# An antibody Fv against Aliarcobacter tail protein X

A helical lysine stood out in the site on Aliarcobacter tail protein X, where aspartates from both chains of the starting Fv converged on it. Every structure and binding effect described here came from computational prediction, and none was measured.

Target sequence: MFKYTVTQNTTLDKVIYQFYKNLDDFKVILEANPLLKNKVILEVGDVVNLPILEKKQEVKVKRLWD

Starting Fv: VH: QVQLVQSGAEVKKPGSSVKVSCKASGGTFSKHAISWVRQAPGQGLEWMGGIVPFIDRVNYAQKFQGRVTITADESTSTAYMELSSLRSEDTAVYYCARQSRFPTDDGDDIKYALDIWGQGTTVTVSS VL: QSALTQPASVSASPGQSITISCTGTSSDVLLFDDISWYQQHPGKAPKLLIFDVSKRASGVSHRFSGSKSGNTASLTISGLQAEDEADYYCASAILMYHEVFGTGTKVTVL

Structure prediction before any mutation:
């Protein structure tokens, strides 16, 4: 589990995209961040939990083809 | 290619509700936000709310909070917008629109726009 | 306060260039990060012209260009033609399911 503390105003979808380079797991990340689920704008000091996902390219490729 | 086809025009009495459907074809439904945008006669575009089916999230404009319900059915690729307690001021054309994602060239950000629009559904509220 | 303000109308003769402004009243930089422009002819659904401030949607004429400076985005239509007579809206996508539309601008071709 990684934790990111927001350093400038942003949105959760942009944080997820910057960290994972996709939005496929948005729901999983949102569930890991119950304090953020109703926030539109993330403010400085907000903490984003970024769970370790199975992001190995081999696993991801199989899921896209399966 | 991707099309959004909306349900037909409706005439409603004040105090009733209307439910407009928006069926997507030719694309992946669940991964895209669907926005609902209305336009009263002679007026501008007004965002009402949006839904992202695959994360089961919905957001409403404050003006419509409590009167609008936006839902989606992934099995039929259809989004719905229901507006309750109708008034004459709710007479408008109601559009659904699909949000597309545009990653930036450097891969560091993602942008959005409403690139696919339904044909619009005219709702007339009269006594 | 997140309103996007546009001039109510702009007019010019065929062949001229016009610029439509879209100004945010909020100091929130995110409001002007992701700007799009839409064209709407009477009785028709809106059509995407510009996304990500300056990128033209597929099939859109190079006569349309977009830019931004500070809290102001601009749509420029060069070589104005009769078919450009329409309503134009800027919009900001704050996140994946939150949109804000500008007040709209009627373009009249004289």
């Amino acid at each position: 589990m990684f934790k990111y503390t927001v350093t400038q105003n942003t949105t959760l979808d942009k944080v997820i995209y910057q960290f994972y380079k996709n939005l496929d797991d948005f729901k999983v990340i949102l569930e890991a961040n119950p304090l953020l689920k109703n926030k539109v704008i993330l403010e400085v000091g907000d903490v984003v939990n970024l769970p370790i996902l199975e992001k190995k390219q081999e696993v991801k490729v199989k899921r896209l083809w399966d | 290619q991707v099309q959004l086809v909306q349900s037909g025009a409706e005439v409603k009495k004040p105090g009733s509700s209307v439910k407009v459907s928006c069926k997507a074809s030719g694309g992946t439904f669940s991964k895209h936000a669907i926005s609902w945008v209305r336009q009263a006669p002679g007026q501008g575009l007004e965002w009402m709310g949006g839904i992202v089916p695959f994360i089961d999230r919905v957001n409403y404009a404050q003006k419509f909070q409590g009167r609008v319900t936006i839902t989606a059915d992934e099995s039929t690729s259809t989004a719905y917008m229901e507006l309750s307690s109708l008034r004459s001021e709710d007479t408008a054309v109601y559009y659904c629109a699909r949000q597309s994602r545009f990653p930036t060239d450097d891969g560091d950000d993602i942008k959005y726009a409403l690139d696919i629009w339904g044909q619009g559904t005219t709702v007339t509220v009269s006594s | 306060q997140s309103a996007l303000t546009q001039p109510a109308s702009v007019s010019a003769s065929p062949g001229q260039s016009i610029t439509i402004s879209c100004t945010g009243t909020s100091s929130d930089v995110l409001l002007f990060d992701d700007i799009s422009w839409y064209q709407q002819h009477p009785g028709k659904a809106p059509k995407l012209l510009i996304f990500d401030v300056s990128k033209r949607a597929s099939g859109v004429s190079h006569r349309f260009s977009g830019s931004k400076s500070g809290n102001t985005a601009s749509l420029t239509i060069s070589g104005l033609q009769a078919e450009d007579e329409a309503d134009y809206y800027c919009a900001s996508a704050i996140l994946m399911y939150h949109e804000v539309f500008g007040t709209g601008t009627k373009v009249t071709v004289l």

Binder residues are marked VH or VL, and unmarked residues belong to the target. Numbering is sequential along each chain and follows no antibody scheme. Each round mutated the incumbent, the best design so far.

## CDR-H2 and CDR-L3 near F26 and V40

Round 1, VH I55→L / VL L95→V, was predicted to be neutral. The new VH leucine still rested on F26 and K27, and the shorter VL valine still reached T11 and V40, although VH F54 left F26. These similar aliphatic side chains appeared to do the same work, and the starting design remained the incumbent.

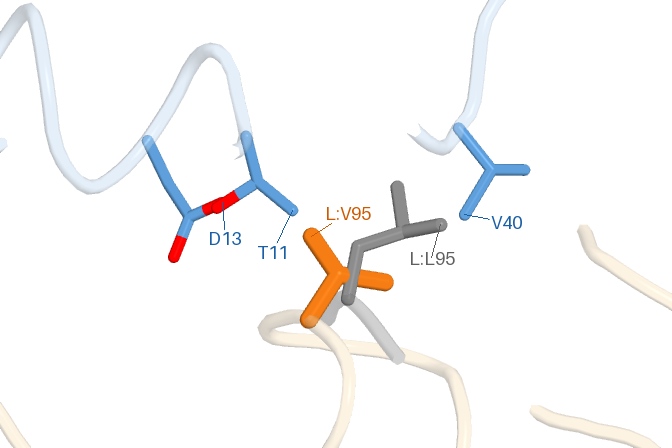
VL L95→V, with the old side chain in gray, the new one in orange, and target T11, D13 and V40 in blue. Dashes in these pictures mark polar contacts in a single prediction; only those that persist from model to model count as bonds in the text.

Round 2, VL Y97→R, came out ahead in the prediction. The tyrosine had made no consistent contact, whereas arginine lay against V40, while VH R57 lost its packing with L30. Arginine's long aliphatic stem may have suited the nonpolar valine. The mutation was carried forward.

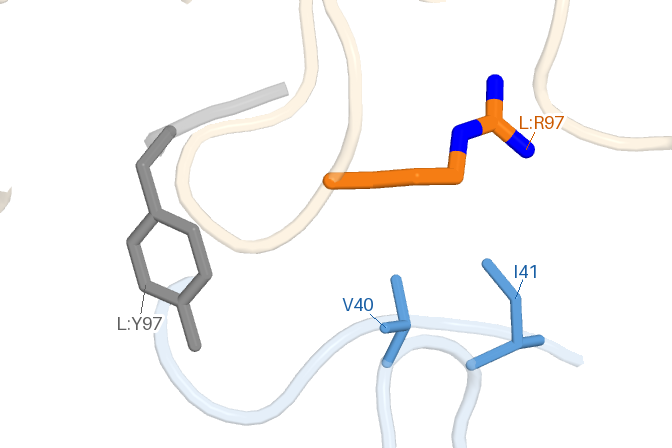
VL Y97→R near target V40 and I41, with the old binder overlaid on the new pose.

In round 3, VL H98→Y was inferior by the score and was dropped. Histidine had lacked a stable partner, and the larger tyrosine only grazed V40. The contacts did not explain the decline.

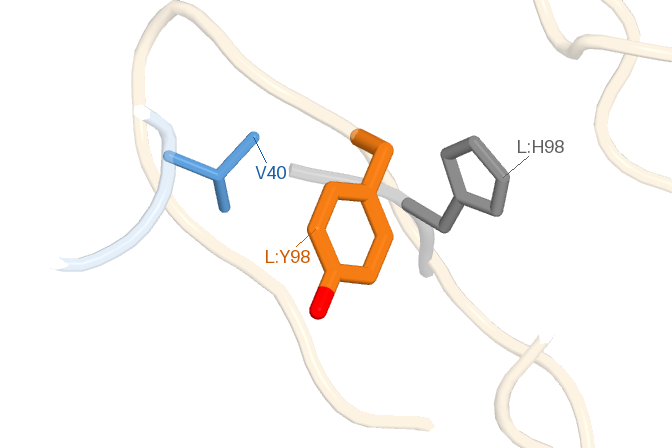
VL H98→Y beside target V40.

## The VH loops around Y17 and L23

Round 4, VH R101→E / VH P103→A / VH I110→V / VH K111→S, was predicted to be strongly deleterious. In the incumbent, VH R101 leaned on L23, VH P103 and VH I110 covered Y17, and the VH I110 backbone hydrogen-bonded to K14. VH K111 sat near the like charge of K14. The mutant could not be placed reliably, leaving its contacts unknown. Reduced nonpolar cover may have outweighed any relief from repulsion, but no single mutation could be blamed.

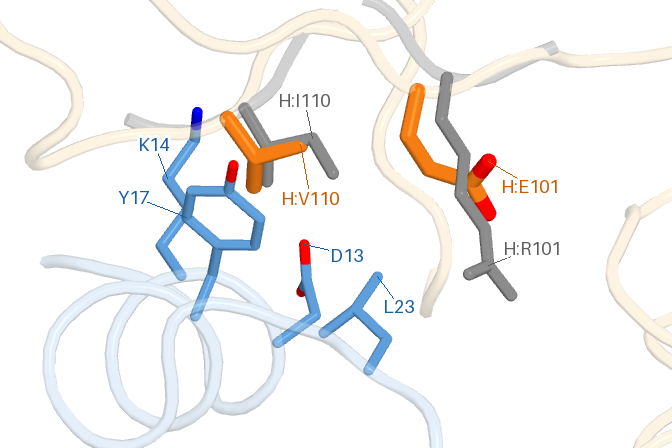
VH I110→V / VH R101→E with target D13, K14, Y17 and L23.

Round 5, VH I55→M / VH P103→I, came out far behind in the prediction. Methionine kept F26 but traded the incumbent's K27 and L30 contacts for L23, while isoleucine stayed on Y17. The VH G107 backbone hydrogen bond moved from K21 to Y17. A salt bridge from VH D56 to K27 disappeared, as did a backbone hydrogen bond from VH D108 to Q18. Removing the rigid proline may have reshaped CDR-H3, though the methionine could also have been responsible.

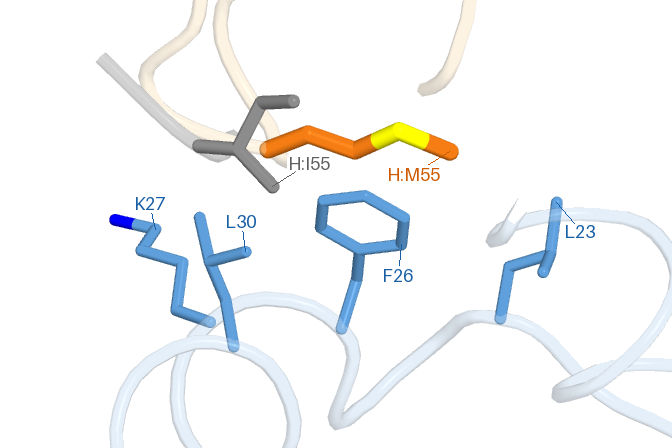
VH I55→M among target L23, F26, K27 and L30.

## CDR-L3 and CDR-H3 from D13 to Y17

Round 6, VL L95→G / VL R97→I, was superior by the score and became the incumbent. The leucine had by then settled against D13 and F26, whereas glycine only brushed T11 and D13. Isoleucine touched V40 more lightly than arginine had. New contacts arose elsewhere: the VL M96 backbone hydrogen-bonded to D13, VL I94 met I41, and VH R57 hydrogen-bonded to the K39 backbone. Glycine's small size and flexibility plausibly let the loop seat better, although its effect was not isolated.

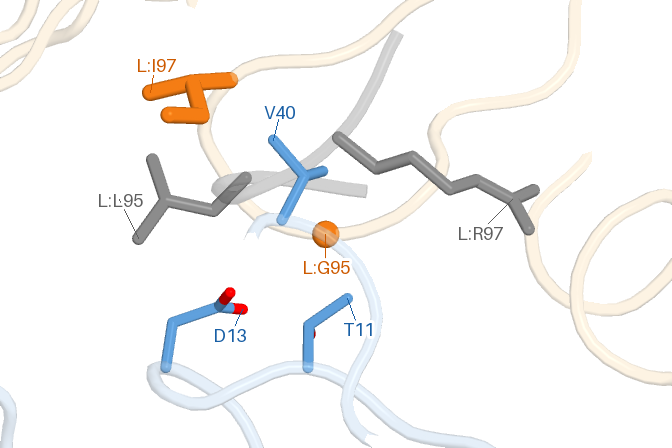
VL L95→G / VL R97→I near target T11, D13 and V40, with the old binder overlaid on the new pose.

Round 7, VH I110→V / VL G95→L, was far inferior by the score. Valine preserved the backbone bond to K14 and the packing with Y17, but VH P103 came off that ring. The restored leucine contacted T11 and V40, while the hydrogen bonds from VL M96 to D13 and VH R57 to K39 vanished. This fitted the idea that bulk at VL 95 hindered backbone contact, without excluding a cost from the valine.

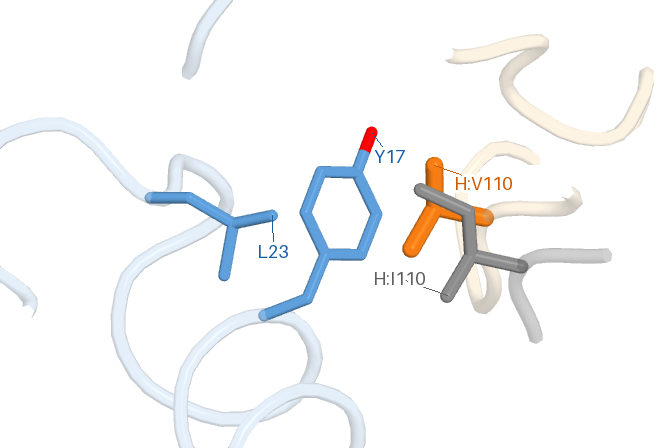
VH I110→V beside target Y17 and L23.

In round 8, VH I110→G alone was predicted to be highly deleterious. Glycine held neither K14 nor Y17, and the pose shifted. VH R101 gained contact with Y17, but VH P103 lost it, VH G107 released K21, and VL M96 left L23. The branched isoleucine therefore seemed to anchor CDR-H3 against the tyrosine ring and position its backbone.

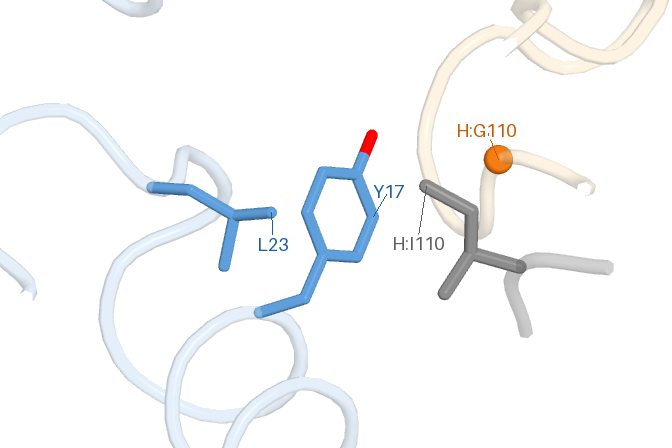
VH I110→G with target Y17 and L23.

## D13 and the target loops at N9 and I41

Round 9, VH Y112→N / VL L30→T, fell far behind in the prediction. Tyrosine had both hydrogen-bonded to D13 and pressed against it, whereas the shorter asparagine scarcely reached it. Leucine had covered N9, T10 and I41, but threonine merely skimmed Q8 and N9. VH R101 also lost L23, and VL M96 lost its backbone bond to D13. A new hydrogen bond from VL D28 to N9 apparently could not compensate.

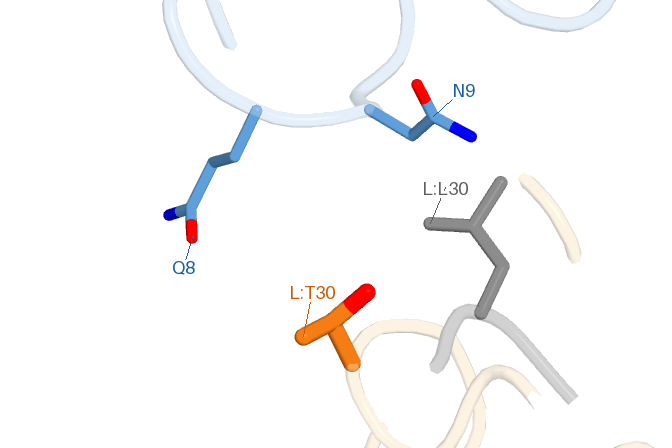
VL L30→T near target Q8 and N9, with the old binder overlaid on the new pose.

Round 10, VL L30→G, was predicted to be deleterious. Of the leucine's packing, only a faint touch on I41 remained. The salt bridge from VL D33 to K14 also broke, and VL M96 left L23, suggesting that leucine's bulk helped position the wider VL surface.

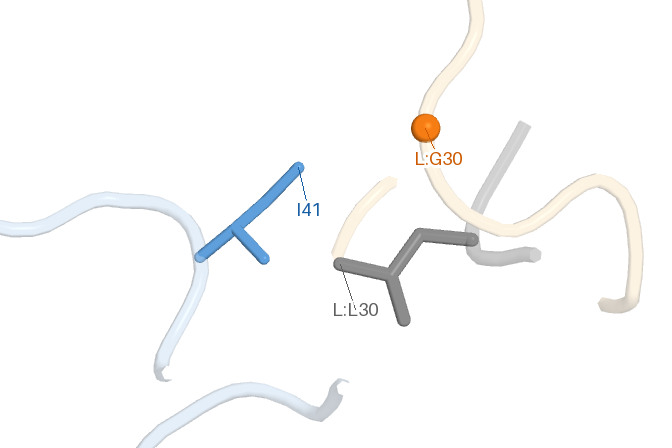
VL L30→G beside target I41, with the old binder overlaid on the new pose.

## The target's lysines and the V40 loop

Round 11, VH D56→E, came out level in the prediction and was not kept. Neither acid engaged the target consistently, so the extra methylene apparently added nothing in this setting.

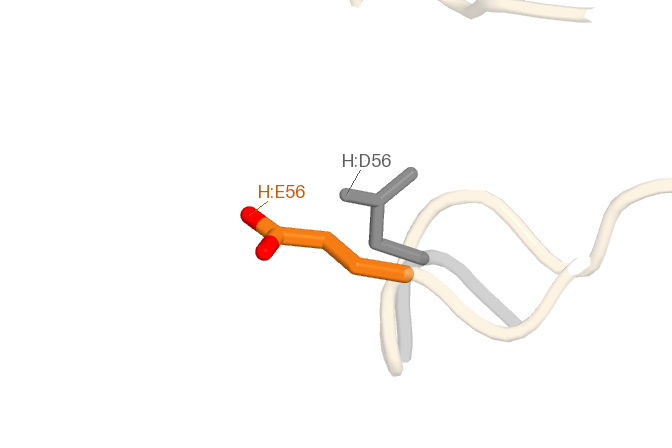
VH D56→E, with no target residue near enough to draw.

Round 12, VH P103→M / VH D108→W / VL M96→F / VL H98→K, was inferior by the score. The new methionine retained Y17, and phenylalanine preserved the backbone bond to D13 and the packing with D13, L23 and F26. Lysine met V40 more fully than histidine had. Tryptophan lay against K21, replacing a salt bridge. Losing that charge pair or proline's rigidity might have mattered, but the effects could not be separated.

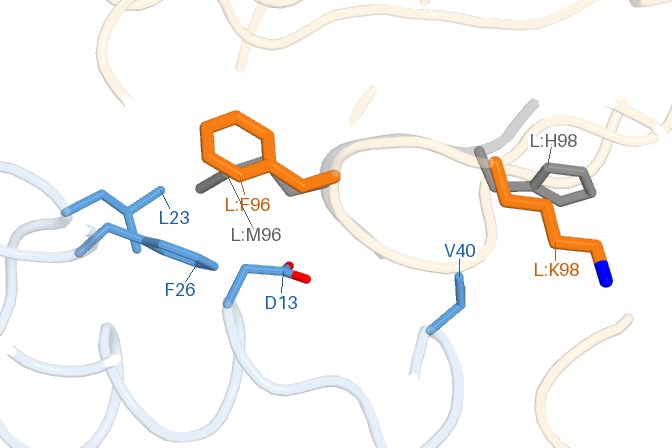
VL M96→F / VL H98→K with target D13, L23, F26 and V40.

Round 13, VH F54→Q / VH D56→E / VL I97→R / VL H98→Y, was predicted to be beneficial and became the incumbent. Where phenylalanine had grazed D24 and K27, the glutamine amide hydrogen-bonded to the L23 backbone. Glutamate now formed a salt bridge with K27. Arginine exchanged a light touch on V40 for a hydrogen bond to the K37 backbone, and tyrosine sat more firmly on V40 than histidine had.

Elsewhere, VH I55 gained L30, VL M96 lost L23, and VH R57 gave up its K39 bond and lay near the like charge of K37. Alone in earlier backgrounds, VH D56→E had been neutral and VL H98→Y deleterious. They either depended on context or were carried by the other mutations.

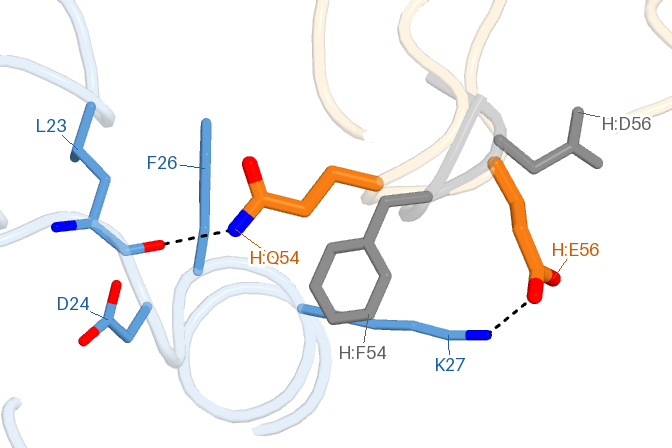
VH F54→Q / VH D56→E near target L23, D24, F26 and K27.

Round 14, VL D33→S / VL I94→L, came out behind in the prediction. Uncharged serine lost the salt bridge to K14 and found no replacement. Leucine contacted V40 where isoleucine had met I41, and VH I55 left L30. The missing charge was a plausible cause, as was the altered packing.

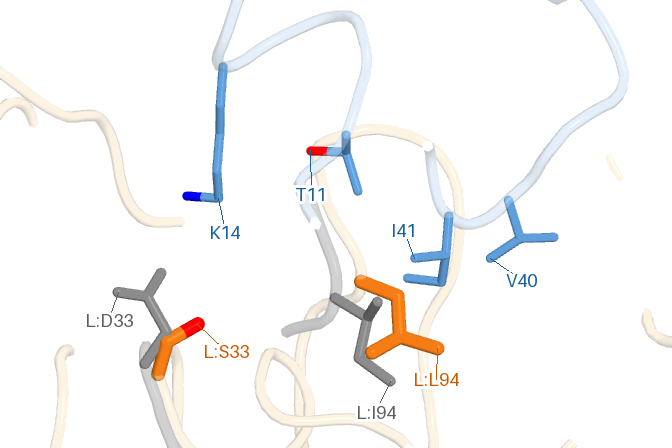
VL I94→L / VL D33→S with target T11, K14, V40 and I41.

Round 15, VH E56→D / VH D108→I, was predicted to be neutral, and the incumbent stood. The shorter aspartate still paired with K27. Isoleucine gave up the K21 salt bridge and only brushed Y17 and Q18, while VH K111 no longer lay near K14. Either that bridge contributed little or reduced repulsion offset its loss.

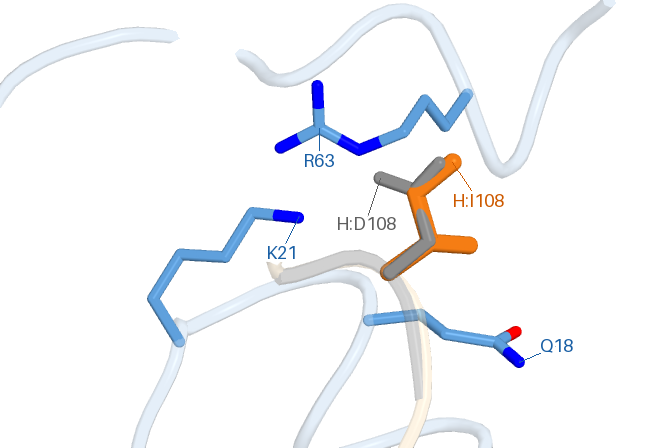
VH D108→I near target Q18, K21 and R63.

## The whole interface

The round 13 design was the overall best, far ahead of the start in the prediction and with a confidently modelled interface. It carried VH F54→Q / VH D56→E / VL L95→G / VL Y97→R / VL H98→Y.

Final Fv: VH: QVQLVQSGAEVKKPGSSVKVSCKASGGTFSKHAISWVRQAPGQGLEWMGGIVPQIERVNYAQKFQGRVTITADESTSTAYMELSSLRSEDTAVYYCARQSRFPTDDGDDIKYALDIWGQGTTVTVSS VL: QSALTQPASVSASPGQSITISCTGTSSDVLLFDDISWYQQHPGKAPKLLIFDVSKRASGVSHRFSGSKSGNTASLTISGLQAEDEADYYCASAIGMRYEVFGTGTKVTVL

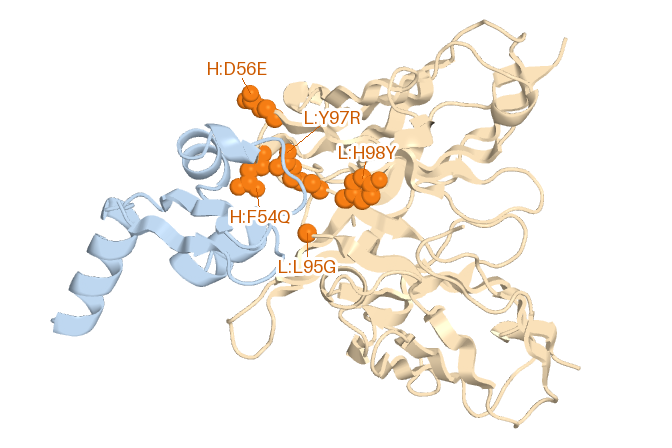
The final complex, with the target in pale blue, the binder in pale orange, and side chains that differ from the start as orange spheres.

The predictions favored bulky aliphatic anchors at VH I110, against Y17, and at VL L30, against N9, T10 and I41. Combined mutations suggested, less directly, keeping the VH P103 ring on Y17, the VH Y112 phenol on D13, and the VL D33 acid opposite K14. The leading designs had glycine at VL 95, with the neighboring backbone bonded to D13.

Around this core, the favored combination offered the target backbone hydrogen-bonding side chains at VH 54 and VL 97, an acid of either length at VH 56 for K27, and aliphatic packing at VH 55 for F26. The predictions argued against shrinking the anchors, or adding bulk at the expense of existing polar contacts.